# Mutating a helical minibinder against a Rhodothermus marinus DUF488 protein

The starting design was an 84-residue minibinder that laid two helices against a DUF488 domain-containing protein from Rhodothermus marinus. All structures and binding effects described here are predictions from modeling, with no measurement behind them.

Target sequence: MVEQIFTIGVYGRDEESFFTALTQNKIDTFCDIRQRRGVRGRAYRFVNKNYLCQKLKALGIRYVHLKRLAPTKELRAIQQAADRKKSILKRQRTSLAPDFVESYKQVCLSGISPADIFRELPEDAKRIVFFCVEKDPRACHRSILTDWIQQKENIPVVHL

Starting design: MSKEEKLKEELKEREKELEDLYEEARDMYLDLLIMRSELRAENPGSTSKKIKEIERMMKEQKKEFPDEIKDIQKEILELRRALQ

Predicted complex (target, then binder):
């Protein structure tokens, strides 16, 4: 049974600090909620799929790709349009457009429960982390997801 | 699930991610072009600090996206060979 939920981003972290945050918090299951499992730039190659999966396995952390929780192309276009209106780039974002938030809930979360998500994890998953790239959880769908989980389940959430 | 079926599934996912990466590269570059065009329209004939930053990002992107594309293409080739 999931007892503790974390979230984590990668921007502003190096490889050592990223993986140390996982092991120090005794995370047993890593939930990748990105549609594309790669990050542009050599500084962040440690979260590209193959290396990430190999590293997590070496640390004894199970990896699950929860693609249904990743924003679709159409959802990302909503946020892209909002970013363009403010003349900011994706890495500069600190919050999400209200239209994006509402559409994410409708497309990715409607019709399911947190139990449906937990059923996709290893049976013994207890301390899980949801991963997407943004530095600020308020700029990432991981915050929408964990707020929604907390409204339905009494599970503590820590944004790393 | 068999080893072969896992490899086929992984190959399909990586092929889709490569397609997504091409779209991401195109979309980001178009956003930078539009931002630069709008800034130039506001200040015709001048080069601002903001325009120089956008041009730096364009150069950086032209280097970074091909590198990632090559990495994924190599992984796809490896998966295809493992399935033969």
């Amino acid at each position: 049974m999931v007892e503790q939920i974390f979230t984590i981003g990668v921007y502003g972290r190096d490889e050592e600090s990223f993986f140390t945050a996982l092991t120090q918090n005794k995370i047993d299951t890593f939930c990748d909620i990105r549609q594309r499992r790669g990050v542009r730039g050599r500084a962040y190659r440690f979260v590209n799929k193959n290396y990430l999966c190999q590293k997590l396995k070496a640390l004894g952390i199970r990896y699950v790709h929860l693609k249904r929780l990743a924003p679709t192309k159409e959802l990302r276009a909503i946020q892209q349009a909002a970013d363009r209106k403010k003349s900011i780039l994706k890495r500069q974002r600190t919050s999400l457009a209200p239209d994006f938030v509402e559409s994410y809930k409708q497309v990715c979360l409607s019709g399911i429960s947190p139990a449906d998500i937990f059923r996709e994890l290893p049976e013994d998953a207890k301390r899980i982390v949801f991963f997407c790239v943004e530095k600020d959880p308020r700029a990432c769908h991981r915050s929408i997801l964990t707020d929604w989980i907390q409204q339905k389940e009494n599970i503590p959430v820590v944004h790393l | 699930m068999s080893k072969e079926e896992k490899l086929k599934e992984e190959l399909k996912e990586r092929e889709k991610e490569l397609e997504d990466l091409y779209e991401e590269a195109r979309d980001m570059y178009l956003d930078l072009l539009i931002m630069r065009s709008e800034l130039r329209a506001e200040n015709p004939g001048s080069t601002s600090k903001k325009i120089k930053e956008i041009e730096r990002m364009m150069k950086e992107q032209k280097k970074e996206f091909p590198d990632e594309i090559k990495d994924i293409q190599k992984e796809i080739l490896e998966l295809r060979r493992a399935l033969q």

The binder faced a surface rich in positive charge. On its first helix, Glu10 formed a salt bridge with target Lys49, Glu13 and Glu17 with target Arg37, and Glu24 with target Arg36. On its second helix, Glu64, Asp67, Glu68 and Asp71 paired with target Arg40, Arg42, Arg36 and Arg45, respectively, all in a loop. Binder Leu32, Met35 and Met57 gathered around Leu89 in another target loop. This design served as the current lead at the outset, and every mutation below was made in the binder.

1. Changing Glu24 to Asp, in the first helix, left predicted affinity about the same. The shorter acid kept the salt bridge to target Arg36 and added one to target Arg76, while binder Asp27 paired with target Lys73. Either acid seemed to suit this basic pocket, but the extra pairings brought no clear benefit and the current lead stayed.

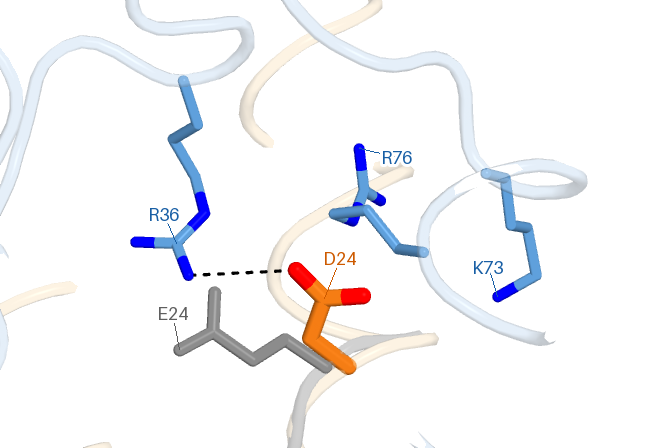
Glu24 to Asp near target Arg36, Lys73 and Arg76, with the old side chain in gray, the new one in orange and target residues in blue. Dashes in these pictures mark polar contacts in a single prediction; the text counts only contacts that most of the models share.

2. The candidate combining Glu10 to Gln, Arg14 to Asp and Glu75 to Ser was expected to be a much weaker binder. In the first helix, Glu10 had paired with target Lys49, and Arg14 had sat close to the like charges of target Arg37 and Lys49. Glu75, in the second, had hydrogen-bonded to target Asn50. The candidate could not be placed reliably, so its new contacts were unknown, and no single mutation could be blamed.

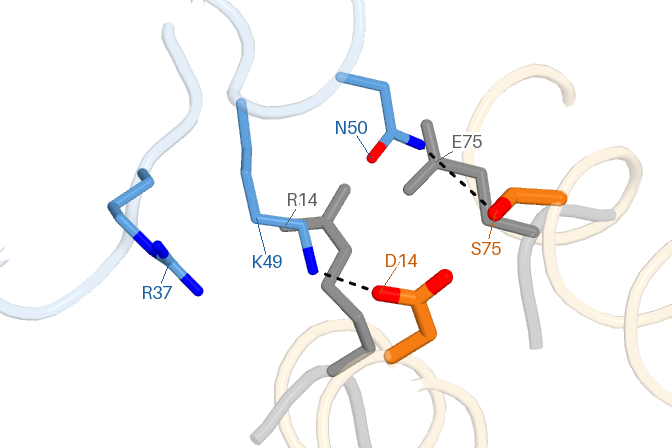
Arg14 to Asp and Glu75 to Ser, with target Arg37, Lys49 and Asn50.

3. With Asp27 to Ala, in the first helix, predicted affinity decreased. The aspartate had only grazed target Gln80, and the alanine made no consistent contact. Elsewhere, binder Arg14 lost its close approach to the like charge of target Lys49. These small changes did not explain the result.

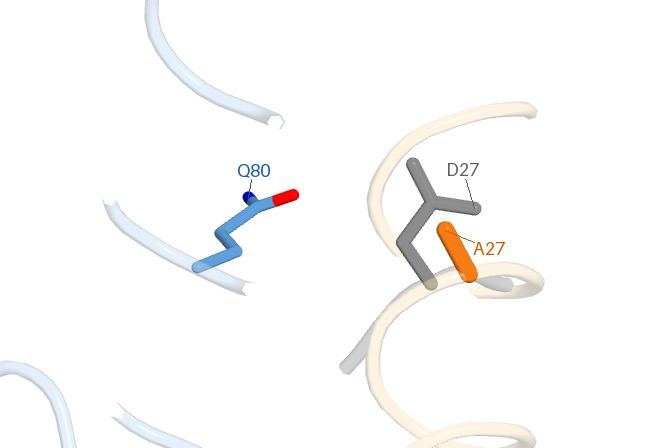
Asp27 to Ala beside target Gln80.

4. Glu10 to Asp, Arg14 to Gln and Glu17 to Asn, all in the first helix, gave a candidate expected to be a weaker binder. Asp10 still paired with target Lys49 but no longer lay snugly against it, and Gln14 lost touch with the target. Asn17 stayed against target Arg36 but lacked the salt bridge to Arg37. Binder Glu13 gained a pairing with target Lys49, while Leu21 and Glu75 lost close packing. The thinner interface may account for the decline.

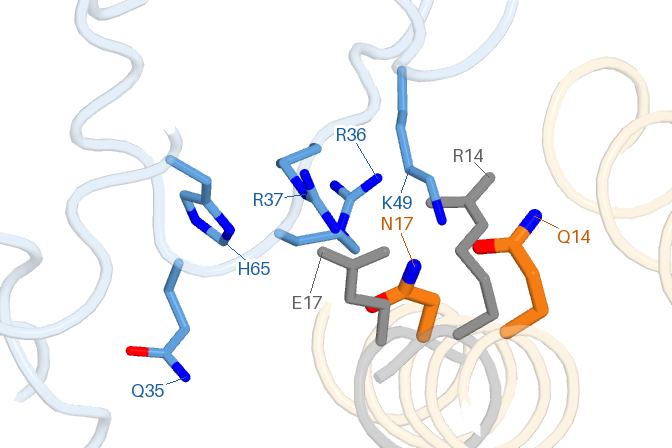
Glu17 to Asn and Arg14 to Gln, with target Arg36, Arg37 and Lys49.

5. Predicted affinity decreased sharply with Arg14 to Glu, Leu21 to Ala and Glu64 to Ile. Besides the arginine near target Lys49, this replaced a first-helix leucine resting on target Arg36 and a second-helix acid that lay along target Arg40 and Gly41. No dependable binding arrangement emerged. Isoleucine cannot reproduce the salt bridge to Arg40, which was one possible cause.

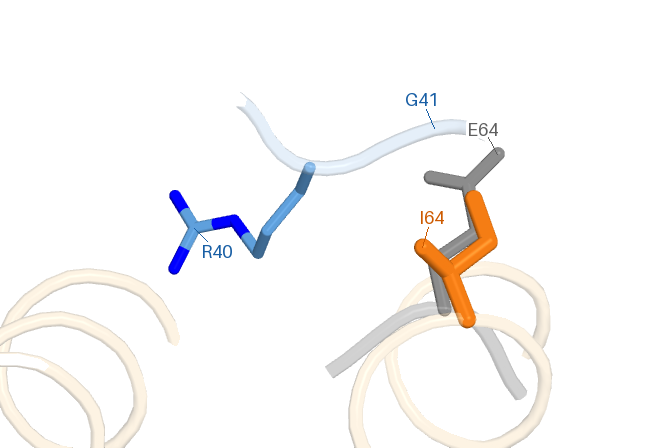
Glu64 to Ile next to target Arg40 and Gly41.

6. Ile34 to Ala, Asp71 to Ile and Glu75 to Ala together made for what was expected to be a far weaker binder. Ile34, in the first helix, had just brushed target Arg84. In the second, Asp71 had paired with target Arg45 and Glu75 had hydrogen-bonded to target Asn50. The new side chains could form neither polar bond, which may have mattered, but the modeled complex was too uncertain to tell.

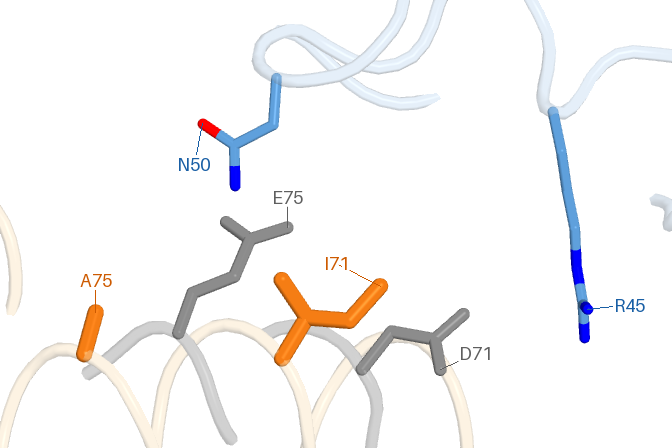
Glu75 to Ala and Asp71 to Ile, with target Arg45 and Asn50.

7. After Leu32 to Ile, Glu64 to Ala and Glu68 to Gln, predicted affinity decreased steeply. Leu32, in the first helix, had rested on target Leu89, and the second-helix glutamates had held target Arg40 and Arg36. The candidate found no convincing position. Glutamine keeps the shape of glutamate without its charge, so this set plausibly weakened attraction to the arginine-rich loop.

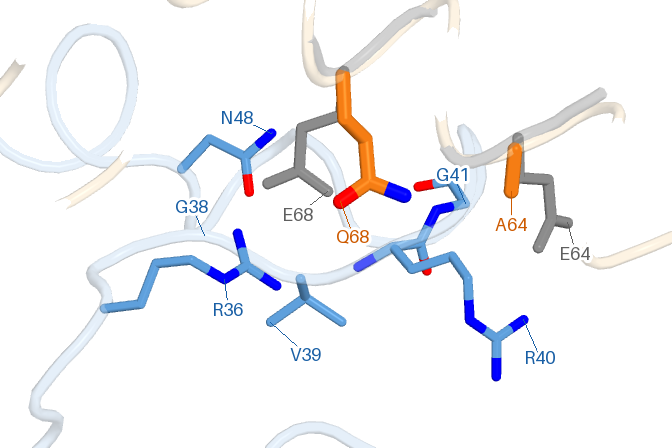
Glu68 to Gln and Glu64 to Ala, laid onto the earlier design's pose, with target Arg36, Arg40 and Gly41.

8. A candidate carrying Glu24 to Leu, Glu64 to Arg and Glu68 to Val was expected to be a much weaker binder. Glu24 and Glu68 had converged on target Arg36 from opposite helices, and Glu64 had paired with target Arg40. How the candidate would sit remained unresolved. Removing those acids and adding a positive charge probably made it a poor electrostatic match.

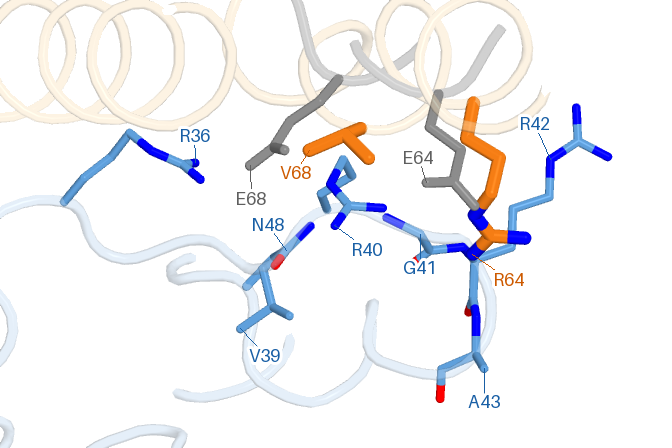
Glu68 to Val and Glu64 to Arg, laid onto the earlier design's pose, with target Arg36, Arg40 and Arg42.

9. For Phe65 to His, in the second helix, predicted affinity decreased greatly. The phenyl ring had lain against target Arg40, and aromatic faces are common partners for arginine. Histidine is smaller and more polar, but with no trustworthy placement, the contacts could not explain why this sequence fared so poorly.

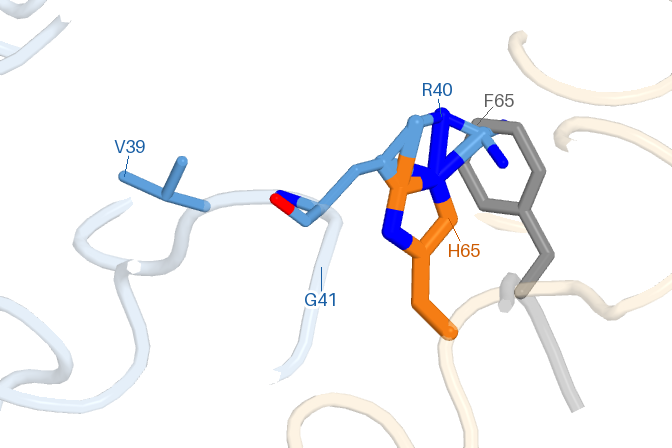
Phe65 to His beside target Val39, Arg40 and Gly41.

10. Arg14 to Lys, Glu17 to Asn and Met35 to Asn, spread along the first helix, brought a large decrease in predicted affinity. Lysine preserved the positive charge near target Lys49. The asparagines replaced an acid paired with target Arg37 and a nonpolar side chain touching target Ser87 and Leu89. Either loss could have contributed, although the new interface could not be established.

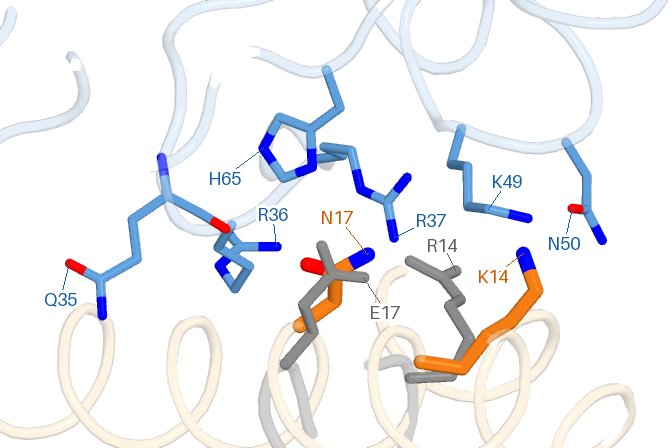
Glu17 to Asn and Arg14 to Lys, laid onto the earlier design's pose, with target Arg36, Arg37 and Lys49.

11. With Leu21 to Lys, Glu23 to Gly and Glu68 to Lys, the candidate was expected to be a far weaker binder. Leu21 and Glu68 had both contacted target Arg36, and Glu23 had paired with target Lys73. The model gave no reliable complex. Lysines beside Arg36 would probably be repelled, and glycine may also have loosened the first helix.

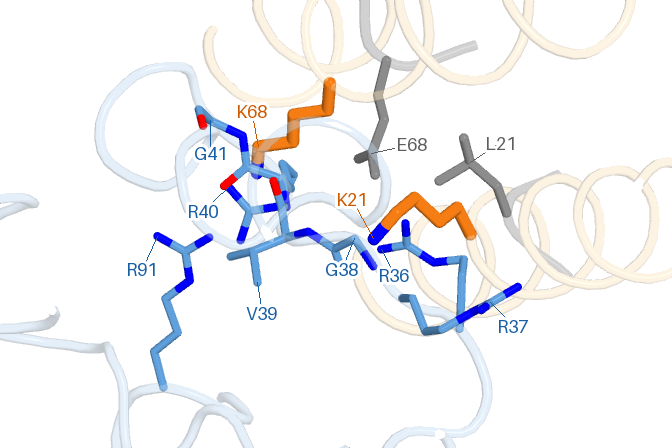
Glu68 to Lys and Leu21 to Lys, laid onto the earlier design's pose, with target Arg36, Arg37 and Arg40.

12. Glu64 to Met, on its own, caused predicted affinity to decrease sharply. Methionine is long enough that it might cover target Arg40 and Gly41 as the glutamate had, yet no stable placement was found. This isolated change suggested that the position needed negative charge as well as reach, in keeping with the isoleucine, alanine and arginine candidates.

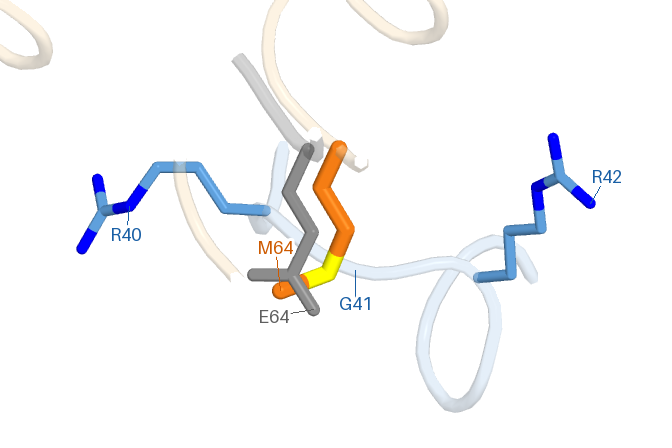
Glu64 to Met among target Arg40, Gly41 and Arg42.

13. The candidate with only Glu17 to Asn was expected to be a much weaker binder. The glutamate had lain across target Arg36 and Arg37 and paired with the latter, while the position of the shorter, neutral asparagine was uncertain. Lost charge was a likely factor. The same mutation had been part of a milder decline in candidate 4, so its cost appeared to depend on its neighbors.

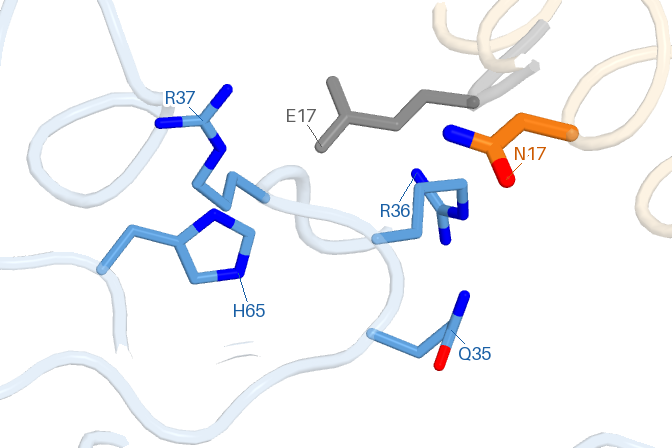
Glu17 to Asn near target Gln35, Arg36, Arg37 and His65.

14. Combining Glu10 to Asp, Glu24 to Gln and Glu75 to Thr decreased predicted affinity by a wide margin. The original glutamates had engaged target Lys49, Arg36 and Asn50, respectively, and their replacements could not be located with confidence. Unlike the aspartate in candidate 1, Gln24 gave up the charge facing Arg36, though its share of the effect was not isolated.

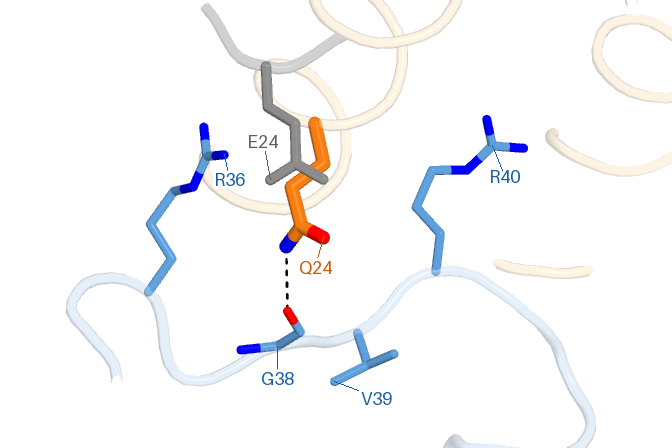
Glu24 to Gln, with target Arg36, Gly38, Val39 and Arg40.

15. When the sole mutation was Glu17 to Gln, predicted affinity decreased heavily. Glutamine matches the length of glutamate and can hydrogen-bond, but it cannot form the salt bridge to target Arg37. The complex was again poorly defined. Taken with the asparagine candidates, this pointed to charge as the important property here.

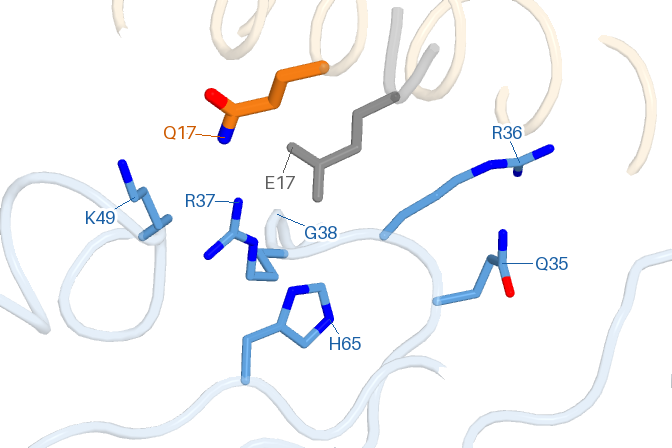
Glu17 to Gln near target Arg36, Arg37 and Lys49.

16. The candidate combining Lys16 to Glu, Leu21 to Ala and Phe65 to His was expected to be a stronger binder. Lys16, in the first helix, had made no lasting contact, whereas Glu16 paired with target Lys67. Ala21 still touched target Arg36, and binder His65 still rested on target Arg40. Binder Asp20 gained salt bridges to target Arg36 and Arg76, and Glu68 settled against Arg36, while Met35 and Glu75 lost some packing. The charge reversal plausibly helped, and alanine may have made room around Arg36, but neither was tested alone. Phe65 to His had fared badly by itself, showing how much context mattered. This candidate became the current lead, carrying all three mutations forward.

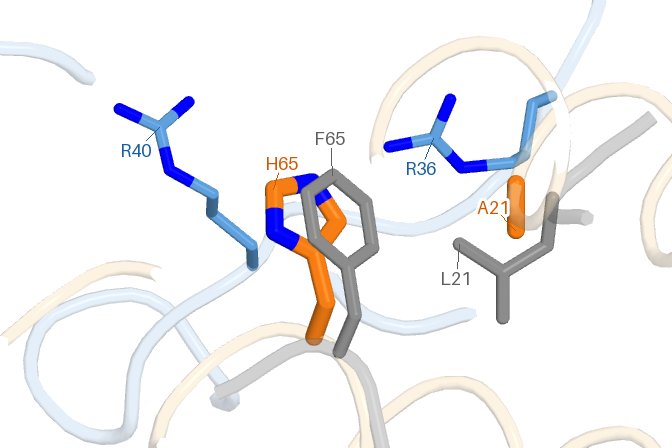
Phe65 to His and Leu21 to Ala, with target Arg36 and Arg40.

17. Adding Arg14 to Met, Asp27 to Ala and Asp71 to Tyr left predicted affinity essentially level with the current lead. Met14 lay against target Lys49 without the like-charge pairing, while Ala27 lost the hydrogen bond to target Gln80 that Asp27 made in this lead. Tyr71 traded the salt bridge to target Arg45 for packing against Gly38 and Asn48 and hydrogen bonds to the backbone of Lys49 and Asn50. Elsewhere, binder Glu24 gained a pairing with target Arg76, and Glu64 lost its pairing with target Arg40. Gains and losses may have canceled, and these mutations were not kept.

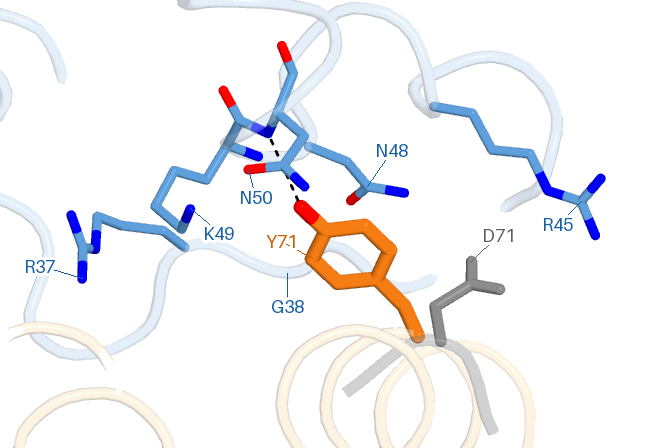
Asp71 to Tyr among target Gly38, Arg45, Asn48, Lys49 and Asn50.

18. With Met57 to Glu, in the second helix, predicted affinity increased. The methionine had rested on target Leu89. Glutamate preserved that contact and added a salt bridge to target Arg40, probably suiting a spot between a nonpolar side chain and a positive one. Binder Glu13 and Glu17 gained hydrogen bonds to target His65 and the backbone of target Arg37, respectively, while Met28, Leu32 and Glu68 lost some packing. The mutation was kept in the current lead.

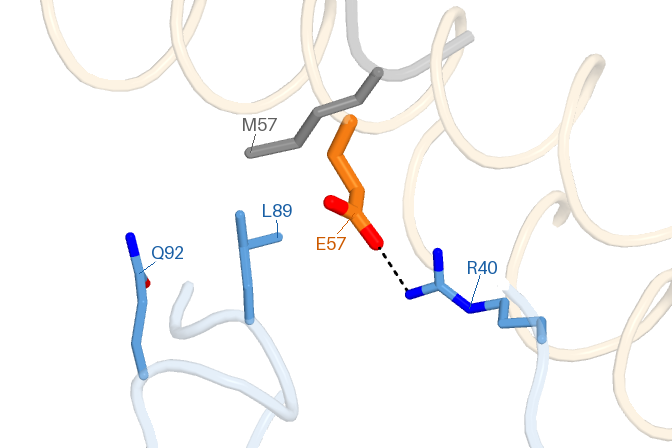
Met57 to Glu, with target Arg40, Leu89 and Gln92.

Candidate 18 was the best design overall. It carried Lys16 to Glu, Leu21 to Ala, Met57 to Glu and Phe65 to His, had a confidently modeled interface, and was expected to be a much stronger binder than the starting design.

Final design: MSKEEKLKEELKEREEELEDAYEEARDMYLDLLIMRSELRAENPGSTSKKIKEIEREMKEQKKEHPDEIKDIQKEILELRRALQ

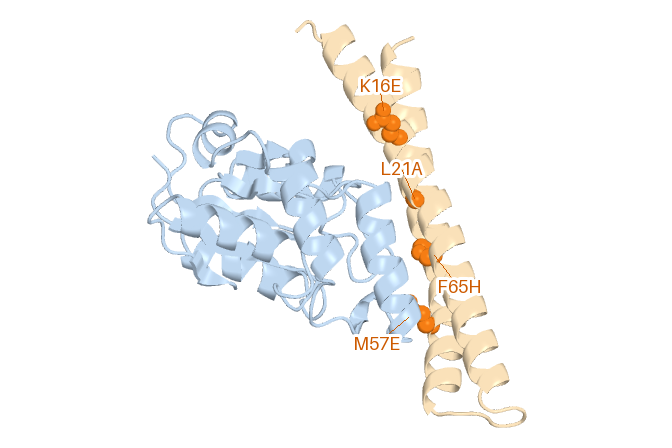
The whole final complex, with the target in pale blue, the binder in pale orange and side chains that differ from the start as orange spheres.

For this target, the predictions favored a binder that surrounded the arginine-rich loop with acids. The clearest evidence was for binder Glu17 facing target Arg37, and Glu64 and Glu57 facing target Arg40. Binder Asp20, Glu68 and either acid at position 24 met target Arg36. Further acids at binder positions 10, 16, 23, 31, 67 and 71 matched the surrounding lysines and arginines, though their individual worth was not established.

Packing played a supporting part, with binder Ile34 and Met35 against target Arg84 and the stem of Glu57 against target Leu89. A small side chain at binder position 21, histidine at 65 and tyrosine at 71 were each acceptable only in particular combinations. The predictions argued against neutral replacements for binder Glu17 or Glu64, even of similar size, and against sets of mutations that stripped away several acids or put positive charge beside target Arg36 and Arg40.